Designing an antibody against a Microbacterium cupin protein

How does an antibody grip a surface where acidic side chains lie among small hydrophobic patches? Carboxylates give up their water reluctantly, so covering the greasy spots means accommodating the charges beside them. The target posing this problem is an (S)-ureidoglycine aminohydrolase cupin domain-containing protein from Microbacterium. All structures and binding effects here come from computation rather than measurement.

Target sequence: MTRLEPFQPLDVAAVDVAGISVPDDLRLEGEPSTGFIDVAVVGDTTVGIWEMTAGSMRDIEADEVFVVVSGEATVELIGEDGQVTRTIELRAGSLCRLETGMLTRWHVPVALRKVYILRDIEPEP

Starting antibody Fv: VH: QVQLQESGPGLVKPSQTLSLTCSFSGFSFNEFKGAVGWIRQPSGKGLEWLAHIRRTGRKNYNPSLKSRLTISKDTSKNQVSLKITSVTAADTAVYFCARIDGGAAALDSWGQGTLVTVSS VL: DIQMTQSTSSLSASVGDRVTITCRASQSVKLNLNWYQQKPGKAVKLLIYWADILKSGVPSRFSGSGSGTDYTLTISSLQQEDFATYFCQQMDFKSGTFGQGTKLEIK

The predicted pose of the binder on its target:
Amino acid sequence: MTRLEPFQPLDVAAVDVAGISVPDDLRLEGEPSTGFIDVAVVGDTTVGIWEMTAGSMRDIEADEVFVVVSGEATVELIGEDGQVTRTIELRAGSLCRLETGMLTRWHVPVALRKVYILRDIEPEP
Amino acid sequence: QVQLQESGPGLVKPSQTLSLTCSFSGFSFNEFKGAVGWIRQPSGKGLEWLAHIRRTGRKNYNPSLKSRLTISKDTSKNQVSLKITSVTAADTAVYFCARIDGGAAALDSWGQGTLVTVSS
Amino acid sequence: DIQMTQSTSSLSASVGDRVTITCRASQSVKLNLNWYQQKPGKAVKLLIYWADILKSGVPSRFSGSGSGTDYTLTISSLQQEDFATYFCQQMDFKSGTFGQGTKLEIK
Repeated sequence: MTRLEPFQPLDVAAVDVAGISVPDDLRLEGEPSTGFIDVAVVGDTTVGIWEMTAGSMRDIEADEVFVVVSGEATVELIGEDGQVTRTIELRAGSLCRLETGMLTRWHVPVALRKVYILRDIEPEP
Repeated sequence: QVQLQESGPGLVKPSQTLSLTCSFSGFSFNEFKGAVGWIRQPSGKGLEWLAHIRRTGRKNYNPSLKSRLTISKDTSKNQVSLKITSVTAADTAVYFCARIDGGAAALDSWGQGTLVTVSS
Repeated sequence: DIQMTQSTSSLSASVGDRVTITCRASQSVKLNLNWYQQKPGKAVKLLIYWADILKSGVPSRFSGSGSGTDYTLTISSLQQEDFATYFCQQMDFKSGTFGQGTKLEIK
């Protein structure tokens, strides 16, 4: 299992991330696959690597920050009426914040790999 | 393919703790974007969401029951467990385990359910 | 806390009828709305999510519509196997709240 050990840098581009085909009802275009691997827990966050191969899909987002390492994407935010309310363009070096519950559509022309940081452990009251 | 199976005590006495286990197959919790959760249905009544847990350990509980609920996971066994403390007759229900698909935000696969009766 | 209301608890219809089942949320759910079918002795089935996206394998006679607080499930030509109880649900990963259910019965 690939882990980010203290003082041992990890080459994000070289990590194997096994993908699963996006189900038909979430797929919009092409035959994209997605996959991820968690590499560390730091405090109350989980750090990992996510990949989407070329294609388009629907998704619902979690509370995360990510940086794009490679590839490109156009990501549409879907509003209450099903209309696109905002669109962002991602490329290597893009740093982005997502919030739980955002409805999105991802359009990936060149396979995208990102490092994510999830605040995924529920804080104590 | 995807299968979830509930396991529970069948009968529990009032004031005791109800413990349930969901065993699942056809997906790996660490490789699935989503969660595994619990829903219950008292006889002749509607469905009530109870709790769910993600691979990272993040939990969400039904606020009206939160003080009595504990959800946990055992990733190596592909299991999710629920405990309900201080049970009463109102906790008599069929308990379902289900998978939440993260992309759809929906319960895309359900177990067949297990009946738990709270009775003296 | 979001409340989900299905004002009709029971509905009678005949095979071939067009049937509409409604669901109202106490506040906007921004298309985070699902529909489920339950039959006695069978696993609950997801029909529709994101208000109007049909789950793979569900017959095309089922459709969903709505936005904000008001949502509907429509069966365009009712079949014998469609007699069941139907639940709407708001789901956003923080919570999941079901409507009371609407039982669709044979007339």

Numbering is sequential along each chain. Antibody residues are marked heavy or light, and all others belong to the target. Each round modifies the parent, the best design so far.

1. Is this binder improved by light Lys30Asn/Asn32Leu? It appears so in the prediction, and both substitutions enter the parent. In CDR-L1, light Asn30 still lies against Glu80 and adds a hydrogen bond to its backbone. Light Leu32 settles on Leu103, which the old asparagine only grazed. Pairing two leucines is plausibly helpful, but either substitution could be responsible.

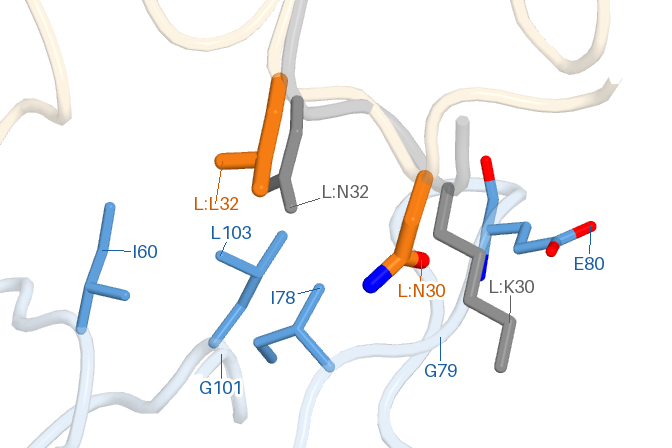
Light Lys30Asn/Asn32Leu near Glu80 and Leu103, with old side chains gray, new ones orange and target residues blue. Dashes in these pictures mark polar contacts in a single prediction; the text follows the consensus of the predictions, so the two can differ.

2. Is heavy Glu31Asp/Arg55Tyr/Asn60Phe bad news for binding? Yes, predicted binding suffers, and the parent stays. Heavy Tyr55 keeps the arginine's contact with Phe36 but cannot replace its salt bridge to Asp38. Heavy Lys33 also loses its bonds to Asp59 and the Ile60 backbone. Heavy Asp31 gains contact with Ile20, while heavy Phe60 finds no steady partner. The lost charge pairs are a likely cost.

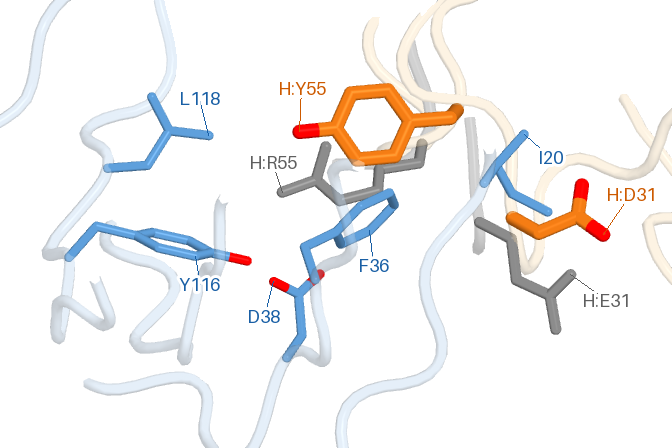
Heavy Glu31Asp/Arg55Tyr with target Ile20, Phe36 and Asp38.

3. Would heavy Phe29Leu/Asn60Tyr with light Phe93Tyr hurt how this binder sticks? No, the prediction shows no real effect, and the parent stands. Neither heavy position steadily touches the target, before or after. In CDR-L3, light Phe93 rests on Ile60, Glu61, Thr100 and Gly101, whereas tyrosine retains only Thr100. That broader contact may be dispensable.

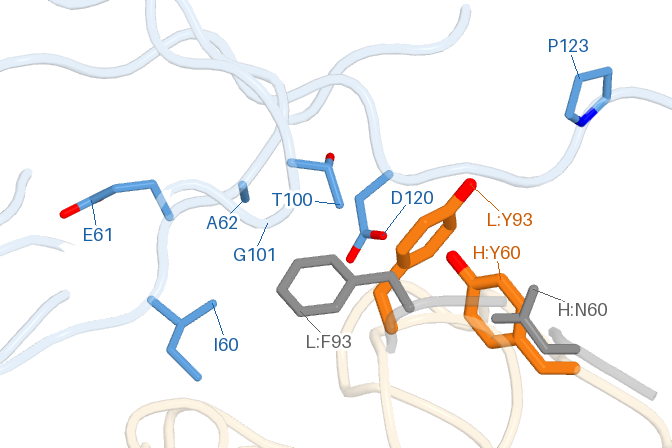
Light Phe93Tyr and heavy Asn60Tyr with target Ile60, Thr100 and Pro123.

4. Does binding rise after heavy Asn30Gln/Ala104Ile? No, it is predicted to fall, and both are dropped. Heavy Gln30 loses a faint touch on Phe36. In CDR-H3, heavy Ala104 merely brushes Ile60, while isoleucine reaches Leu26. However, light Tyr49, Ile53 and Ser56 each lose a contact with Asp25, suggesting that added bulk disturbs the hold on this target helix.

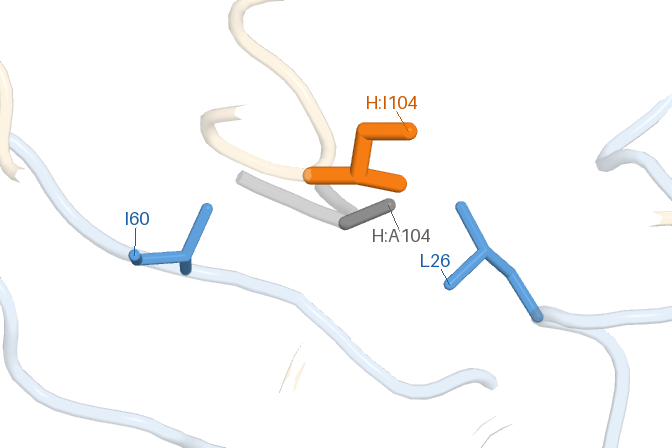
Heavy Ala104Ile with target Leu26 and Ile60.

5. Is the design improved by heavy Asn60Tyr/Asp101Arg with light Phe93Tyr? It appears not; modelled binding worsens, so the parent remains. Heavy Arg101 trades a glancing touch on Leu26 for contact with Pro23 and a salt bridge to Asp25, and heavy Tyr60 reaches Pro123. Light Tyr93 again keeps only Thr100, and the light chain loses a bond to Glu80 and a contact with Asp25. Both tyrosines appeared in neutral round 3, which casts suspicion on the arginine without isolating it.

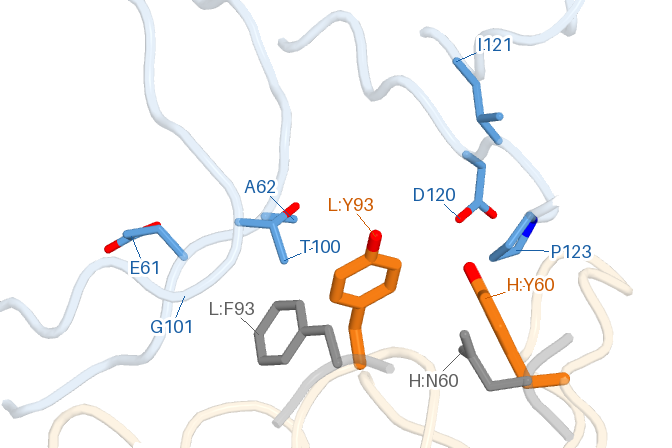
Light Phe93Tyr and heavy Asn60Tyr with target Thr100, Gly101 and Pro123.

6. Do heavy Lys59Ile/Gly102Tyr and light Lys94Asn spell trouble? Yes, computed binding suffers, and none is kept. The contacts do not explain it: heavy positions 59 and 102 still just skim Glu122 and Ile60, respectively, and light 94 has no steady partner. Removing two lysines near an acidic surface, or a flexible glycine, might matter.

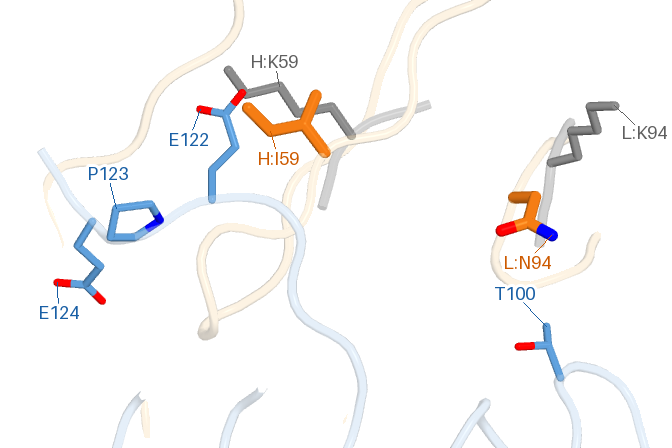
Heavy Lys59Ile and light Lys94Asn with target Thr100 and Glu122.

7. Would heavy Asn30Lys/Lys33Val with light Phe93Thr weaken the grip? Yes, it is predicted to hurt badly, and the parent stays. In CDR-H1, heavy Val33 touches Phe36 but forfeits the lysine's salt bridge to Asp59 and hydrogen bond to the Ile60 backbone. Light Thr93 keeps only Thr100, and heavy position 30 still grazes Phe36. Losing the lysine's bonds is a plausible cause, though the effects are not separated.

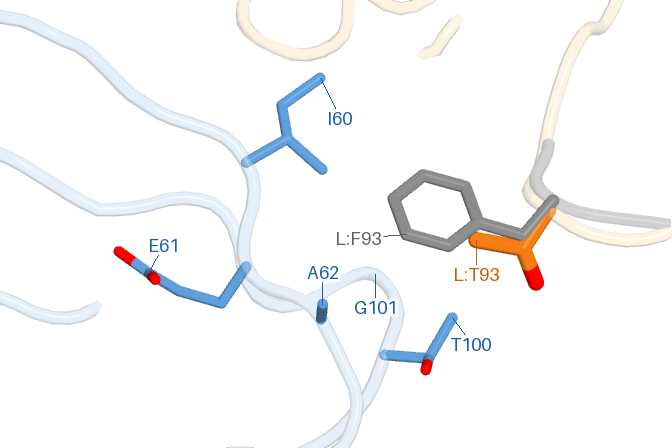
Light Phe93Thr with target Ile60, Glu61 and Thr100.

8. Does binding strengthen after heavy Gly103Asn? Yes, it rises in the prediction, making this the new parent. The glycine in CDR-H3 scarcely reaches Leu26, Asp59 and Ile60. Asparagine lies against Leu26 and hydrogen-bonds to Asp59, so its small amide seems to suit this mixed patch. The gain apparently outweighs the loss of two light-chain hydrogen bonds to Glu80 and a contact with Asp25.

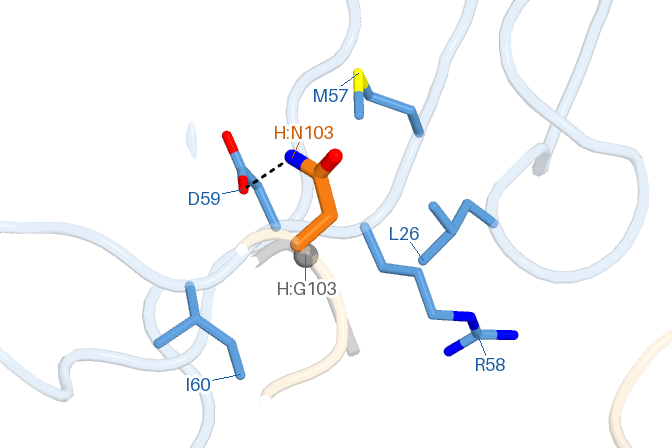
Heavy Gly103Asn with target Leu26, Asp59 and Ile60.

9. Is this binder improved by heavy Ala104Tyr? It appears not; predicted binding worsens, and alanine stays. Where alanine only brushes Ile60, tyrosine contacts Leu26 and hydrogen-bonds to Asp25. Meanwhile Asp25 loses its salt bridge with light Lys55 and hydrogen bonds with light Tyr49 and Ser56. The ring seems to disrupt a network worth more than it adds.

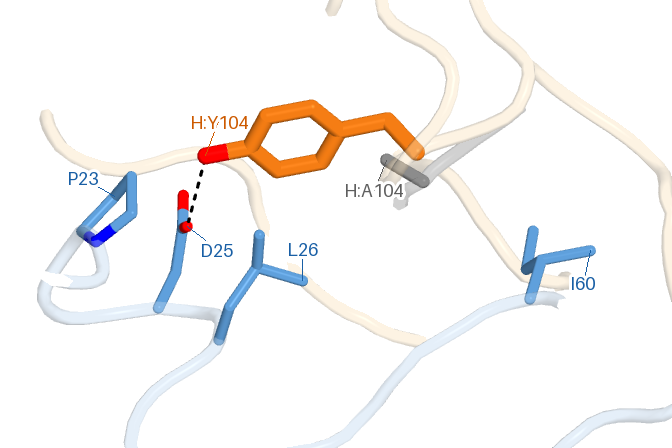
Heavy Ala104Tyr with target Asp25 and Leu26.

10. Is heavy Glu31Tyr/Ala104Leu bad news for the interface? Yes, binding is expected to suffer, and the pair is discarded. Heavy Tyr31, like the glutamate, hardly meets the target. Heavy Leu104 reaches Leu26, but light Ser56 loses both hydrogen bonds to Asp25. Three larger replacements for heavy Ala104 now coincide with lost Asp25 contacts, which suggests crowding.

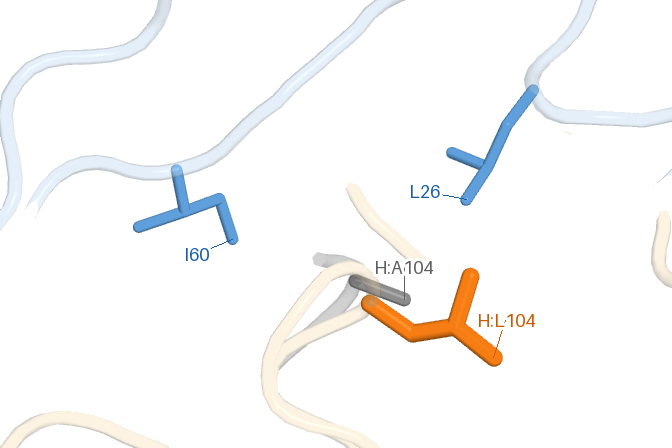
Heavy Ala104Leu with target Leu26 and Ile60.

11. Would light Asn30Lys hurt how this binder sticks? No, likely no real effect is the prediction, so the parent keeps asparagine. Both side chains lie against Glu80, and lysine adds a salt bridge. On this target loop, the attraction may only repay the cost of shedding water and ordering a long side chain.

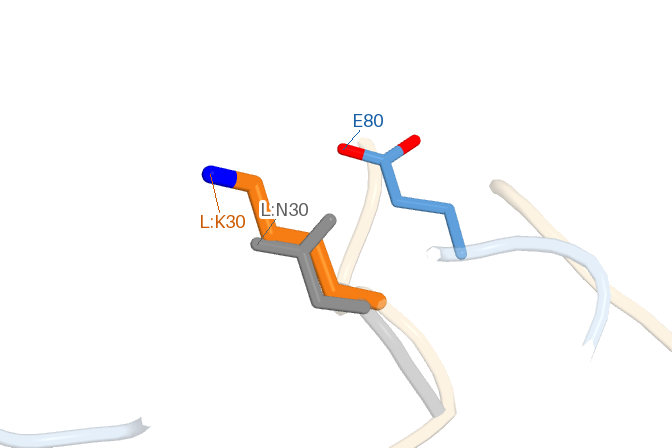
Light Asn30Lys with target Glu80.

12. Does binding rise after heavy Lys59Asn with light Leu31His/Ser56His? No, computed binding falls, and the parent stands. Heavy position 59 loses its backbone hydrogen bond to Glu122. Light His31 only skims Glu80 and Leu103, where leucine sat closely, and light His56 touches Asp25 without the serine's two hydrogen bonds. Any of these losses could contribute.

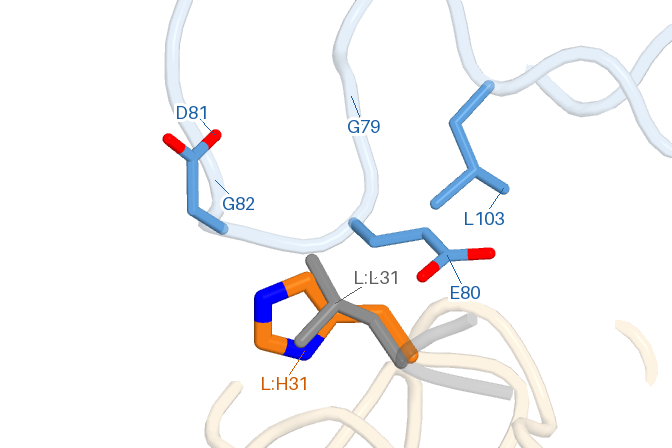
Light Leu31His with target Glu80 and Leu103.

13. Is the antibody improved by heavy Thr56Asn/Gly102Val? It appears not; predicted binding worsens sharply, and neither is kept. In CDR-H2, heavy Asn56 hydrogen-bonds to Asp120 but lacks the threonine's close fit against Asp120 and Ile121. Heavy Val102 gains nothing, while heavy Lys33 loses both its bonds and heavy Asn103 leaves Leu26. As in round 6, replacing the glycine may distort CDR-H3, though neither round tests it alone.

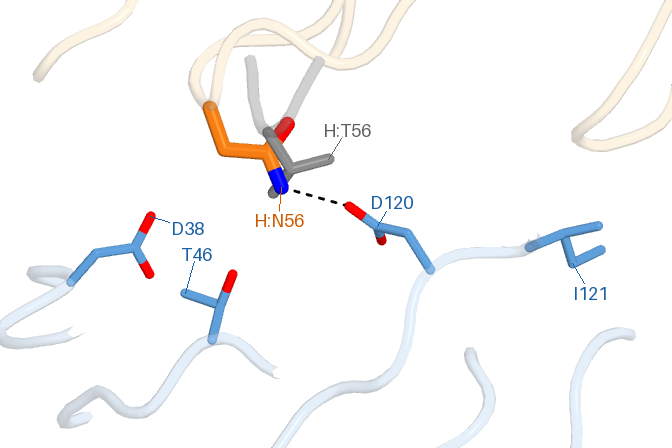
Heavy Thr56Asn with target Asp120 and Ile121.

14. Is light Ile53Val bad news for binding? No, the prediction is neutral, and the parent is unchanged. In CDR-L2, valine rests against target Arg58 just as isoleucine does, so the extra carbon seems to contribute little.

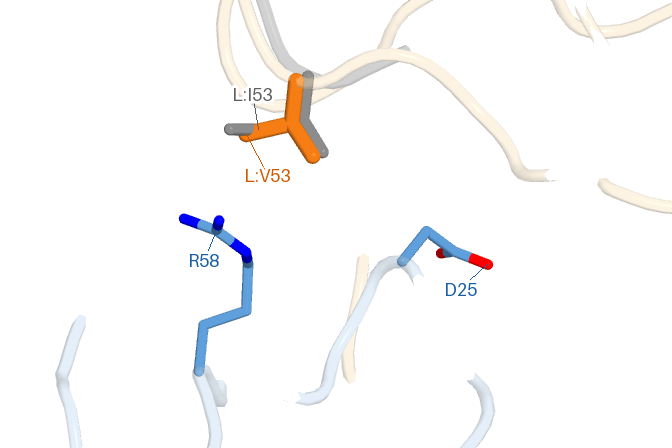
Light Ile53Val with target Asp25 and Arg58.

15. Would heavy Phe29Leu with light Asn30Lys/Trp50Thr loosen the hold? No, it is actually predicted to help, and all three enter the parent. Light Trp50 spans target Arg58, Asp59, Ile60 and Leu103, whereas threonine keeps only Leu103. Light Lys30 stays against Glu80, light Phe93 gains Thr100, and heavy Leu29 remains off the interface. The other two substitutions appeared in neutral rounds, pointing tentatively to light Thr50. Its reduced contact does not explain a gain, though a bulky ring may fit poorly over charged residues.

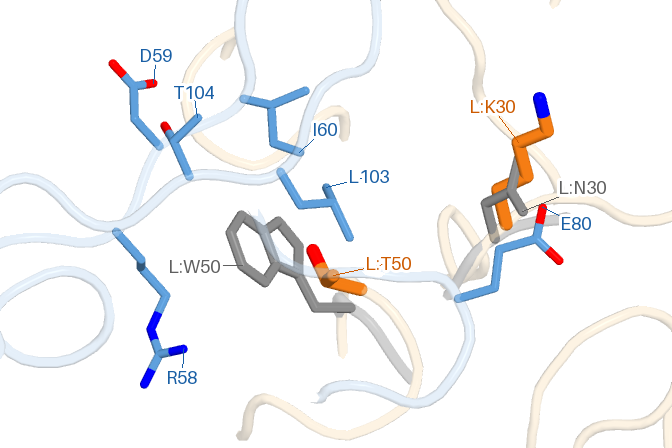
Light Asn30Lys/Trp50Thr with target Arg58, Asp59, Glu80 and Leu103.

16. Does binding increase after heavy Asn60Ser/Asn103Gly with light Lys30Asn? No, it is predicted to fall, and the parent stays. Heavy Gly103 gives up the Asp59 hydrogen bond and close contact with Leu26, and heavy Arg58 loses its salt bridge to Asp120. Heavy Ser60 has no steady partner, and light Asn30 still touches Glu80. Together with round 8, this suggests that heavy Asn103 matters.

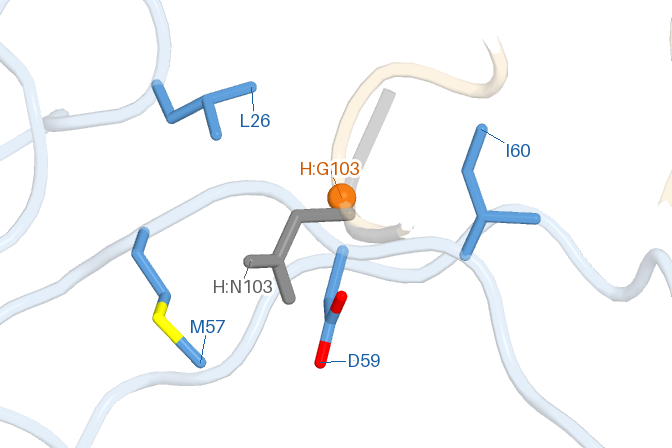
Heavy Asn103Gly with target Leu26 and Asp59.

The best design comes from round 15 and is predicted to bind far better than the start, with a confidently modelled interface. It carries heavy Phe29Leu/Gly103Asn and light Asn32Leu/Trp50Thr, with light position 30 back at its original lysine.

Final design: VH: QVQLQESGPGLVKPSQTLSLTCSFSGFSLNEFKGAVGWIRQPSGKGLEWLAHIRRTGRKNYNPSLKSRLTISKDTSKNQVSLKITSVTAADTAVYFCARIDGNAAALDSWGQGTLVTVSS VL: DIQMTQSTSSLSASVGDRVTITCRASQSVKLLLNWYQQKPGKAVKLLIYTADILKSGVPSRFSGSGSGTDYTLTISSLQQEDFATYFCQQMDFKSGTFGQGTKLEIK

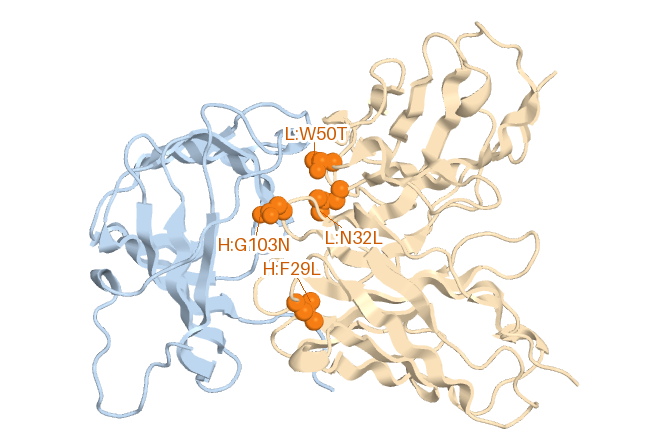
The final complex, with the target pale blue, the binder pale orange and side chains that differ from the start as orange spheres.

What does this target want from a binder? The predictions favor well-placed partners for its aspartates: positive heavy Lys33, Arg55 and Arg58 for Asp59, Asp38 and Asp120, respectively, supported by hydrogen bonds from compact heavy Asn103 and Thr56. Light Tyr49, Lys55 and Ser56 surround Asp25 with hydroxyls and a charge. Nonpolar contact comes from light Leu31 and Thr50 on Leu103, light Phe93 on Ile60 and Thr100, and isoleucine or valine at light 53 on target Arg58. Light 30 accepts lysine or asparagine.

The predictions disfavor enlarging heavy Ala104 and, less certainly, replacing heavy Gly102, removing the charges at heavy 33 and 55, or keeping tryptophan at light 50. Above all, they argue against new contacts made at the expense of the bonds around Asp25 and Asp59.